# Swapping antibody side chains against an envelope stress protein

An arginine on one of the target's strands lay where both chains of the starting antibody met it, held by a salt bridge, a hydrogen bond and aromatic packing. The target was the Asp23/Gls24 family envelope stress response protein of Novibacillus thermophilus.

Target sequence: MKTMEHQDWTPFDQTALGTVEIAPEVIEFIAGTAALDVEGVHALSGGFVGDIQEKLGRKNVRKGIRVRIGDQEVEVALSVIMVYGSSIPRVANELQHKVKQSIETMTSLTVKRVNVYVTGVAWDK

Starting antibody Fv: VH: EVQLVESGGGLVQPKGSLKLSCATSGFTFSNYEMHWVRQAPGKDLEWVARIGSKFDEGATYYAASVKDRITISRDDSQSMLYLEMNSLRSEDTAMYYCVRDPWSVGGGEFEFWGQGTTLTVSS VL: EIQMTQTTSSLSASLGDRVTISCRASQDISKYLNWYQQQPDGAVKLLIYYADDLQSGVPSRFSGSGSGTDYSLTITNLEQEDIATYFCQQYLSSSLTFGGGTKLEIK

Backbone model:
């Protein structure tokens, strides 16, 4: 038997020359870089609701980013600390748009959703 | 096409041991968190264990009901997931499913399921 | 741990009908809830994730709704292949738990 399965090599992202696959850590890096560039965001943090933080690895908890990879689309969850005195609704909205735009600009993926969890506030310095 | 194929099930004696395997293909296995989920005959689905992707350094977590008797492991070079079970009991009789999780960290979503392999612990 | 309750263990309906399957969590799970379809032969697939998002490849006649502790799966225009058992599952906590299932039969 010469072939195991004729569909084993279905590409996740198709181009004229073959396939392109994007690792979740690349999406995390793009999202994190975009998020920290938004005025009013102090830091990314590992705080998520419930005991979901127990399931996260130490490295990814400190990033405050989780990514869901779907069929040609991604979902991003961000845990953030905002600058004290910022308009949380405004900063969160700008954060969502910036992250979506950055990922979609650098990849062919569609960003379905950007969930923002505000876990605290901090003084800018 | 994503494929998950479980094997290694069968009939075992109480207090015996068994190692289940899941051969995967159609995706970059090391990028994905993986789970085992089981279902005893006529019972609810029960999550058994998970093992993180390379991004979570393969961190493992277990349901309380199986802790200390079960080991989940993976071989990213062979795209294989394993579940080693020791000190088997009659309540371990179930269909065991290999499951892929789409989240990079902190999942719990059972996106793709294998067909399952049956473990029967005789009395 | 978070208990998931599906009070209806079986439903009968006719082809073309609309059915709603309920699921209740023992605490607020903030939409961290999935729905699965288990065929009579044991095959399982994800239908809905995050309470109301449709998984790729699942027909649009499936939909999810709910928040807090109360969630629902709705199936419209029932078809023969919809004969299955439907499970909800929460993923808020690390102790992942399923509902008891609702078996759908077509008259």
């Amino acid at each position: 038997m010469k072939t195991m399965e004729h569909q084993d090599w279905t590409p996740f992202d198709q181009t004229a020359l073959g396939t392109v696959e994007i690792a979740p850590e690349v999406i995390e890096f793009i999202a994190g870089t975009a998020a920290l560039d938004v005025e009013g965001v102090h830091a990314l943090s590992g705080g998520f609701v419930g005991d979901i933080q127990e399931k996260l690895g130490r490295k990814n908890v400190r990033k405050g980013i989780r990514v869901r990879i779907g069929d040609q689309e991604v979902e991003v969850a961000l845990s953030v600390i905002m600058v004290y005195g910022s308009s949380i609704p405004r900063v969160a909205n700008e954060l969502q748009h910036k992250v979506k735009q950055s990922i979609e600009t650098m990849t062919s993926l569609t960003v379905k959703r950007v969930n923002v969890y505000v876990t605290g506030v901090a003084w800018d310095k | 096409e994503v494929q998950l194929v479980e094997s290694g099930g069968g009939l075992v004696q109480p207090k015996g041991s068994l190692k289940l395997s899941c051969a995967t293909s159609g995706f970059t296995f090391s990028n994905y968190e993986m789970h085992w989920v089981r279902q005893a005959p006529g019972k609810d689905l029960e999550w058994v264990a998970r093992i993180g992707s390379k991004f979570d350094e393969g961190a493992t977590y277990y349901a309380a009901s199986v802790k200390d008797r079960i080991t989940i492991s993976r071989d990213d070079s062979q795209s294989m997931l394993y579940l080693e079970m020791n000190s088997l009991r009659s309540e371990d009789t179930a269909m065991y499913y290999c499951v892929r999780d789409p989240w990079s960290v902190g999942g719990g979503e059972f996106e793709f399921w294998g067909q399952g392999t049956t473990l029967t612990v005789s009395s | 741990e978070i208990q998931m309750t599906q009070t209806t263990s079986s439903l009968s309906a006719s082809l073309g009908d609309r059915v709603t399957i309920s699921c209740r969590a023992s605490q607020d799970i903030s939409k961290y809830l999935n729905w699965y379809q288990q065929q009579p032969d044991g095959a399982v697939k994800l239908l809905i994730y995050y309470a109301d998002d449709l998984q790729s490849g699942v027909p649009s006649r499936f939909s999810g709704s709910g928040s807090g502790t109360d969630y629902s799966l709705t199936i419209t225009n029932l078809e023969q292949e919809d004969i299955a058992t439907y499970f909800c599952q929460q993923y808020l906590s690390s102790s992942l738990t399923f509902g008891g299932g609702t078996k759908l039969e077509i008259k």

All structures and outcomes here were computed, not measured. H: and L: mark heavy- and light-chain residues, numbered sequentially along each chain; unprefixed residues belong to the target.

## H:D56->N and H:P102->T

H:D56 hydrogen-bonded to the G57 backbone. In CDR-H3, H:P102 packed on R68, the central arginine, and paired backbones with I69. Predicted affinity fell sharply. No reliable pose emerged, and the two swaps could not be judged separately.

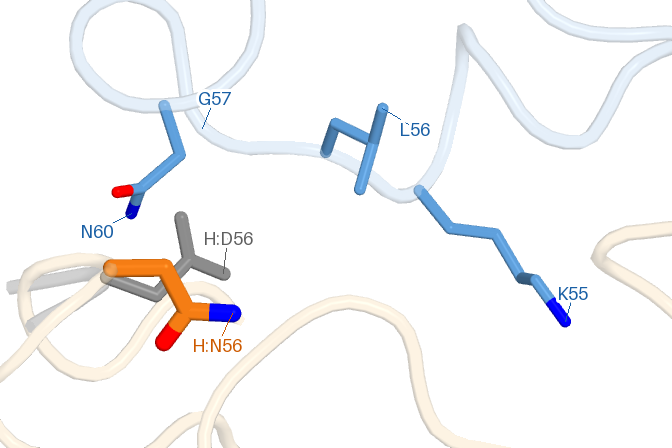
H:D56->N near G57, laid onto the earlier pose, with the old side chain gray, the new one orange and target residues blue. Dashes in these pictures mark polar contacts in a single prediction; the text goes by what most predictions agree on, which may be fewer bonds.

## H:F55->E, H:S104->T and L:Y32->W

H:F55 rested on P24 and E25, H:S104 hydrogen-bonded to E28 and the V67 backbone, and L:Y32 to Y117. Predicted affinity was higher, making this the running best.

H:T104 kept the serine's bonds and added packing on P24, V67 and I69, plausibly through its extra methyl. H:E55 formed a salt bridge with K63 despite the like charges of E25 and E28 nearby. L:W32 only grazed the target. No swap could be credited alone.

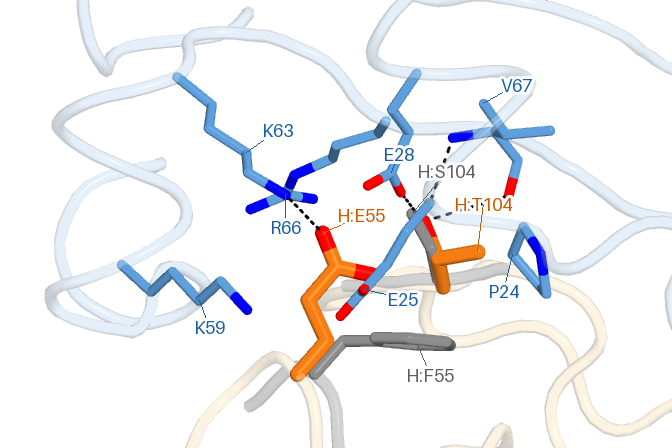
H:S104->T and H:F55->E among P24, E25, E28, K63 and V67.

## H:G106->M, L:S56->T and L:L92->E

H:G106 bonded to R66 through its backbone, L:S56 hydrogen-bonded to D71, and L:L92 lay against V49 and G50. Predicted affinity stayed about level, so nothing was kept. Methionine preserved the backbone bond, while both light-chain contacts faded, suggesting they were dispensable here.

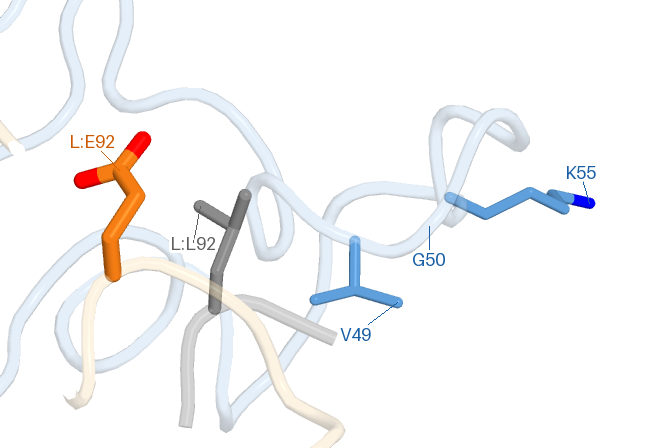
L:L92->E beside V49 and G50.

## H:R100->M, H:G107->I and L:Y50->F

H:R100 had no lasting target contact, H:G107 brushed R66, and L:Y50 packed on R113. The variant had far lower predicted affinity and no dependable pose. Removing a charge or replacing a flexible glycine with a branched residue may have reshaped CDR-H3.

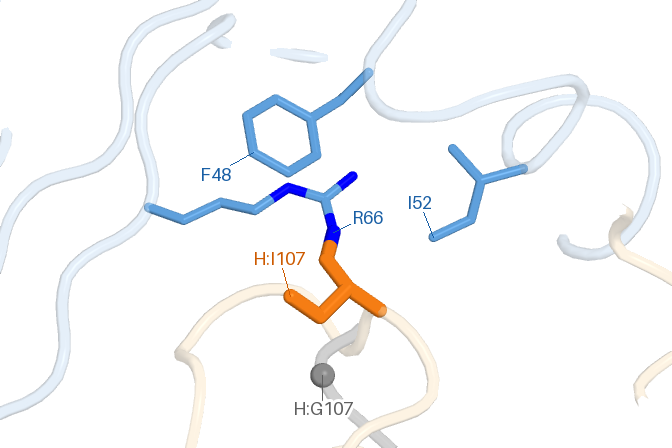
H:G107->I near F48, I52 and R66.

## H:W103->F

The tryptophan lay across R66, V67, R68 and A77. This swap alone made predicted affinity much lower. With no trustworthy pose to inspect, a likely explanation was that the smaller ring could not cover the same stretch of strand surface.

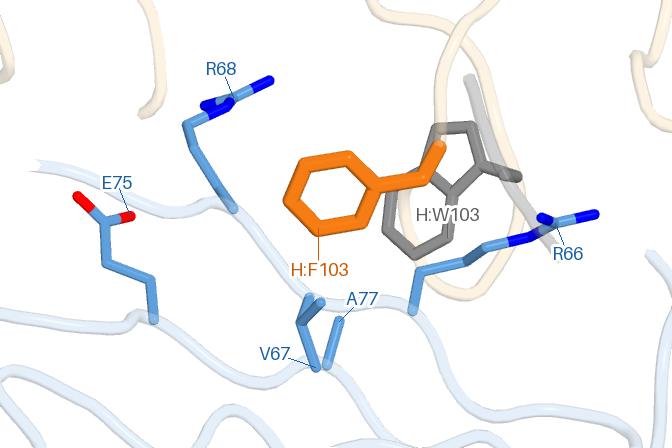
H:W103->F against R66, V67, R68 and A77.

## H:E55->F, H:T104->G and L:Y91->D

H:E55 paired with K63, H:T104 engaged P24, E28, V67 and I69, and L:Y91 made no steady contact. Predicted affinity dropped steeply, and the pose became uncertain. Phenylalanine had been tolerated in the starting design, so suspicion fell more on losing threonine's hydroxyl and methyl, or on the new aspartate.

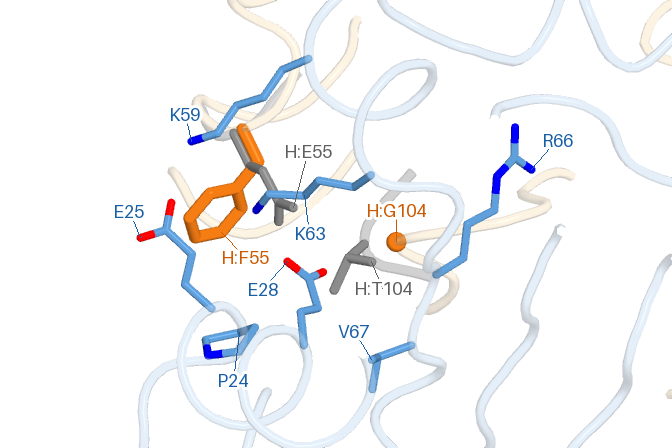
H:E55->F and H:T104->G laid onto the earlier pose, near E25, E28, K63 and V67.

## H:R50->L, L:S30->M and L:W32->Y

Neither H:R50 nor L:S30 touched the running best's target steadily, and L:W32 skimmed V49, N115 and Y117. The combination gave higher predicted affinity and was carried forward.

H:L50 brushed L56 and R58, L:M30 brushed V49, and L:Y32 regained its hydrogen bond to Y117, while L:S94 lost its bonds to D51. Greasy side chains may have suited these hydrophobic loop and helix residues, but such faint contacts explained little.

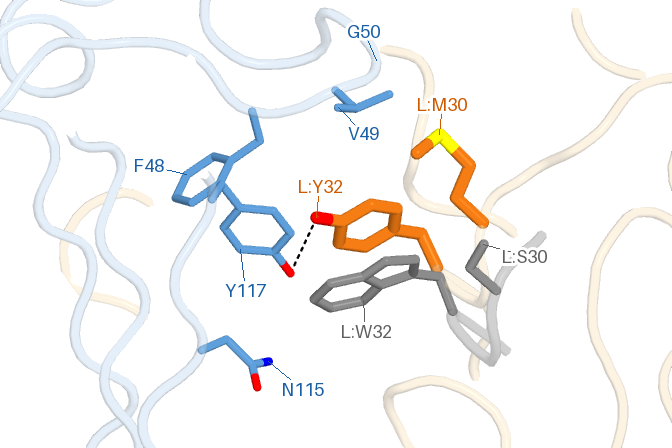
L:W32->Y and L:S30->M near V49, N115 and Y117.

## H:E111->L and L:S93->G

H:E111 only grazed R68 and I69, as L:S93 did I52. A much lower predicted affinity followed. The pose shifted, with H:L111 out of steady contact and L:G93 skimming D51 and I52. New heavy-chain contacts to I52 and Q53 apparently failed to offset losing those to P24 and K63.

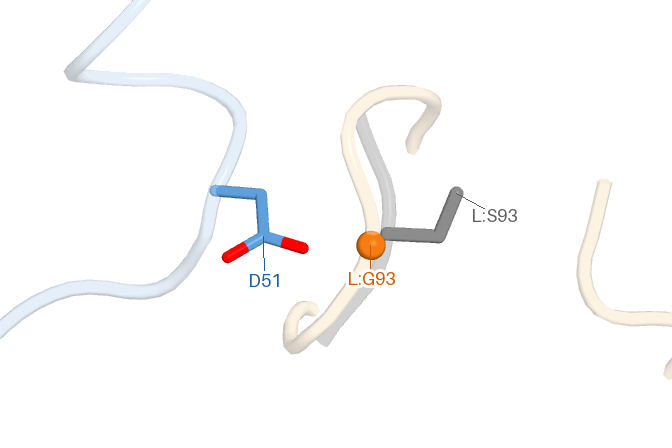
L:S93->G near D51, with the old binder laid onto the new pose.

## H:A59->S and L:Y32->W

H:A59 had no stable contact, and L:Y32 hydrogen-bonded to Y117. Predicted affinity rose, and this variant became the running best. H:S59 lightly touched R58, while L:W32 packed on Y117. Swaps in both directions at L:32 had now accompanied gains, so neither ring was shown to be superior.

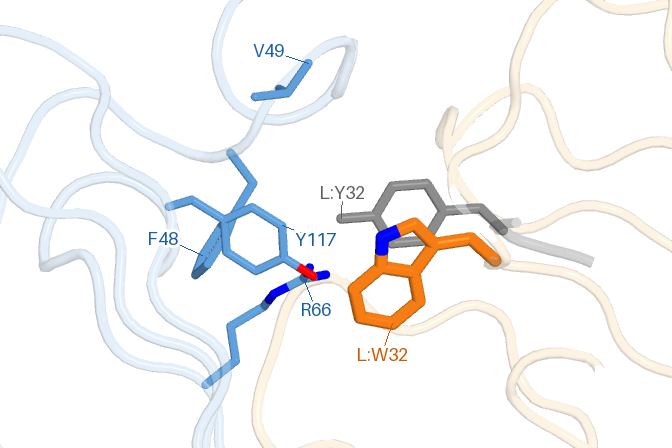
L:Y32->W near F48, V49 and Y117.

## H:N31->S

H:N31 packed on P24 in a target helix. With serine, predicted affinity was lower. H:S31 still touched P24 and added a hydrogen bond to E25, but the pose moved and CDR-H2 lost contacts with E25, K59 and N60. The new bond probably did not repay those losses.

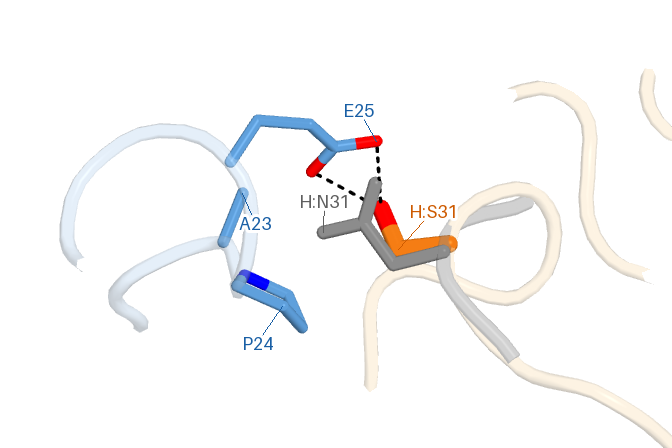
H:N31->S beside P24 and E25, with the old binder laid onto the new pose.

## L:Y50->F

The tyrosine packed on R113 and hydrogen-bonded to N115. Predicted affinity was essentially unchanged, and tyrosine stayed. Phenylalanine kept the packing without the bond, implying that the hydroxyl added little. This also pointed to the CDR-H3 swaps in the earlier variant containing L:F50.

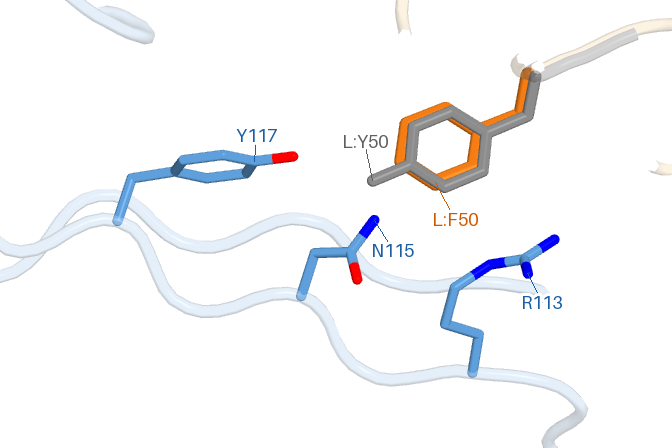
L:Y50->F beside R113, N115 and Y117.

## H:V105->G

H:V105 pressed against N60, V61 and R66. Glycine gave higher predicted affinity and joined the running best.

It only brushed Q53, L56, R58 and R66, but the pose shifted. H:L50 gained packing on I52 and H:E55 a salt bridge with R62, while salt bridges from H:E33 to R58 and H:E57 to K59 disappeared. Removing bulk likely let the partners settle into a better overall fit.

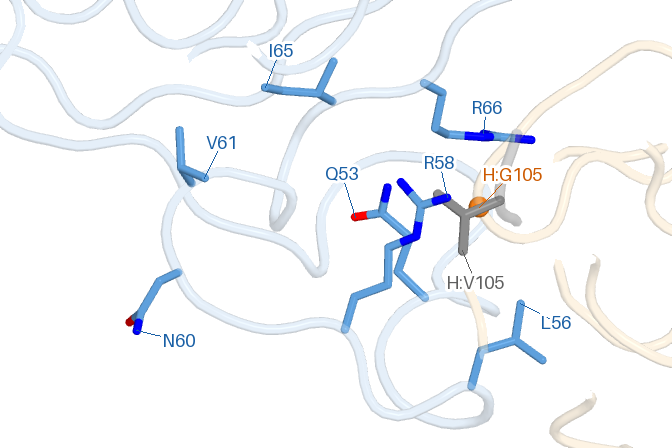
H:V105->G among L56, R58, N60, V61 and R66.

## H:D56->E and H:F110->L

H:D56 now formed salt bridges with R58 and R62, whereas H:F110 made no steady contact. Predicted affinity hardly moved, and neither swap was kept. The longer glutamate held R58, lost R62 and approached acidic E28, but new packing on L56 perhaps compensated. H:L110 remained out of contact.

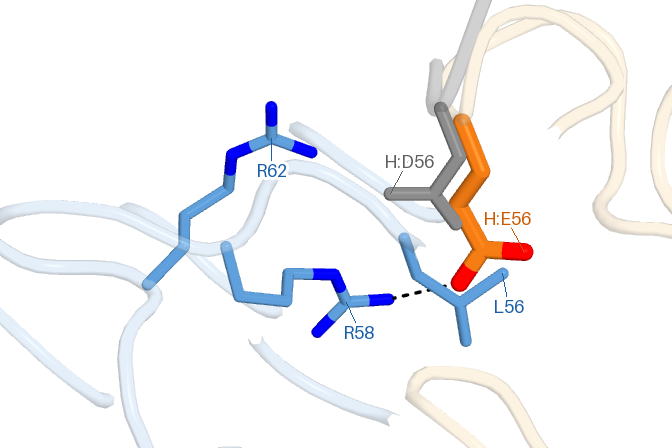
H:D56->E near L56, R58 and R62.

## H:T28->V, H:D56->G and L:D53->E

H:T28 hydrogen-bonded to E21, H:D56 paired with R58 and R62, and L:D53 with K112 and R113. Predicted affinity came out far lower. L:E53 kept its salt bridges, but valine could not hydrogen-bond to E21 and glycine offered the arginines no charge. Those losses were the likelier causes, though neither was isolated.

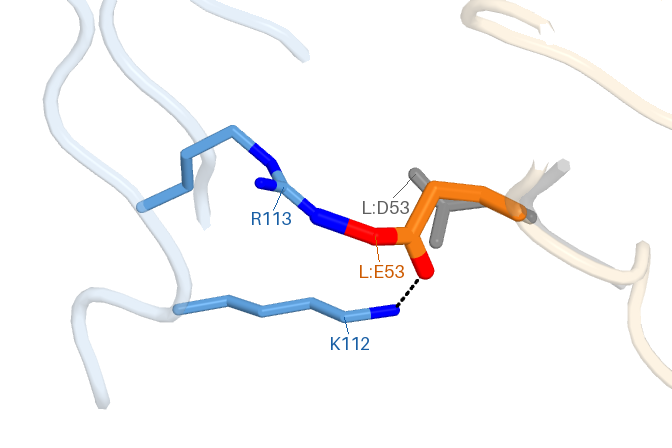
L:D53->E facing K112 and R113.

## H:L50->R and H:F110->L

H:L50 packed on I52 and L56, and H:F110 had no steady target partner. This pair lowered predicted affinity. Arginine still reached I52 but lost L56. Since H:L110 had appeared in a neutral variant, the likelier problem was a charged side chain on a hydrophobic patch.

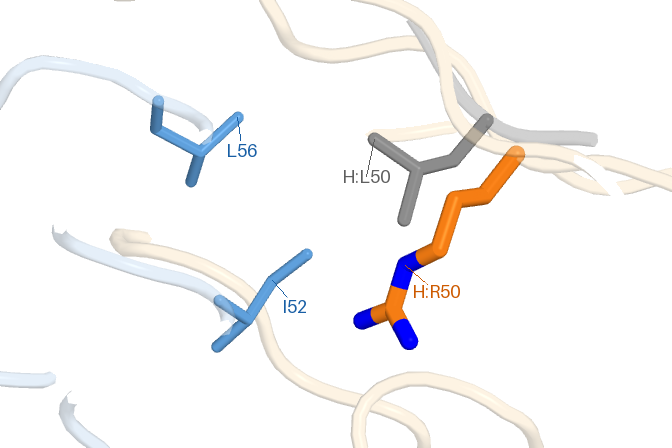
H:L50->R beside I52 and L56.

## H:P102->T

The proline still packed on R68 and paired backbones with I69. Threonine left predicted affinity much lower, without a credible pose. Proline's rigidity probably held CDR-H3 in shape against the strand, and its loss might also explain the first variant's result.

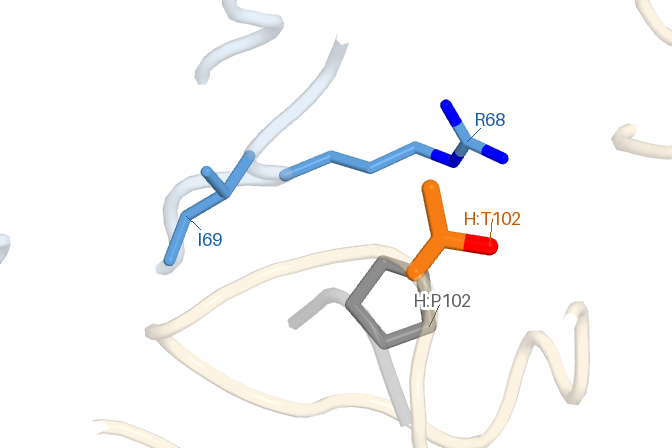
H:P102->T laid onto the earlier pose, beside R68 and I69.

## The final design and the target's preferences

The overall best was the H:V105->G variant, which also carried H:R50->L, H:F55->E, H:A59->S, H:S104->T, L:S30->M and L:Y32->W. Its predicted affinity was far higher than the start's, with a confidently modelled interface.

Final sequence: VH: EVQLVESGGGLVQPKGSLKLSCATSGFTFSNYEMHWVRQAPGKDLEWVALIGSKEDEGSTYYAASVKDRITISRDDSQSMLYLEMNSLRSEDTAMYYCVRDPWTGGGGEFEFWGQGTTLTVSS VL: EIQMTQTTSSLSASLGDRVTISCRASQDIMKWLNWYQQQPDGAVKLLIYYADDLQSGVPSRFSGSGSGTDYSLTITNLEQEDIATYFCQQYLSSSLTFGGGTKLEIK

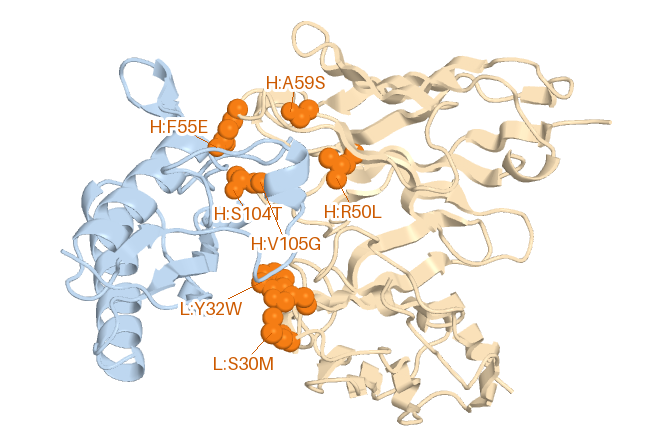
The final complex, target pale blue and binder pale orange, with side chains that differ from the start as orange spheres.

The predictions favored a CDR-H3 fitted along the R66–I69 strand. Single swaps supported rigid proline at H:102, broad tryptophan at H:103 and glycine at H:105, along with asparagine at H:31 against P24. H:T104 supplied a hydroxyl for E28, and H:E109 a charge for R68.

With less direct evidence, they favored acids at H:55 and H:56 for R58 and R62, an acid at L:53 for K112 and R113, and a hydroxyl at H:28 for E21. Hydrophobic residues suited H:50 against I52 and L56, and L:30 against F48 and Y117. Aromatic rings served at L:32 and L:50.

The predictions argued against shrinking H:W103, replacing H:P102 or restoring bulk at H:105 and, more tentatively, against stripping the charge from H:56 or placing one at H:50.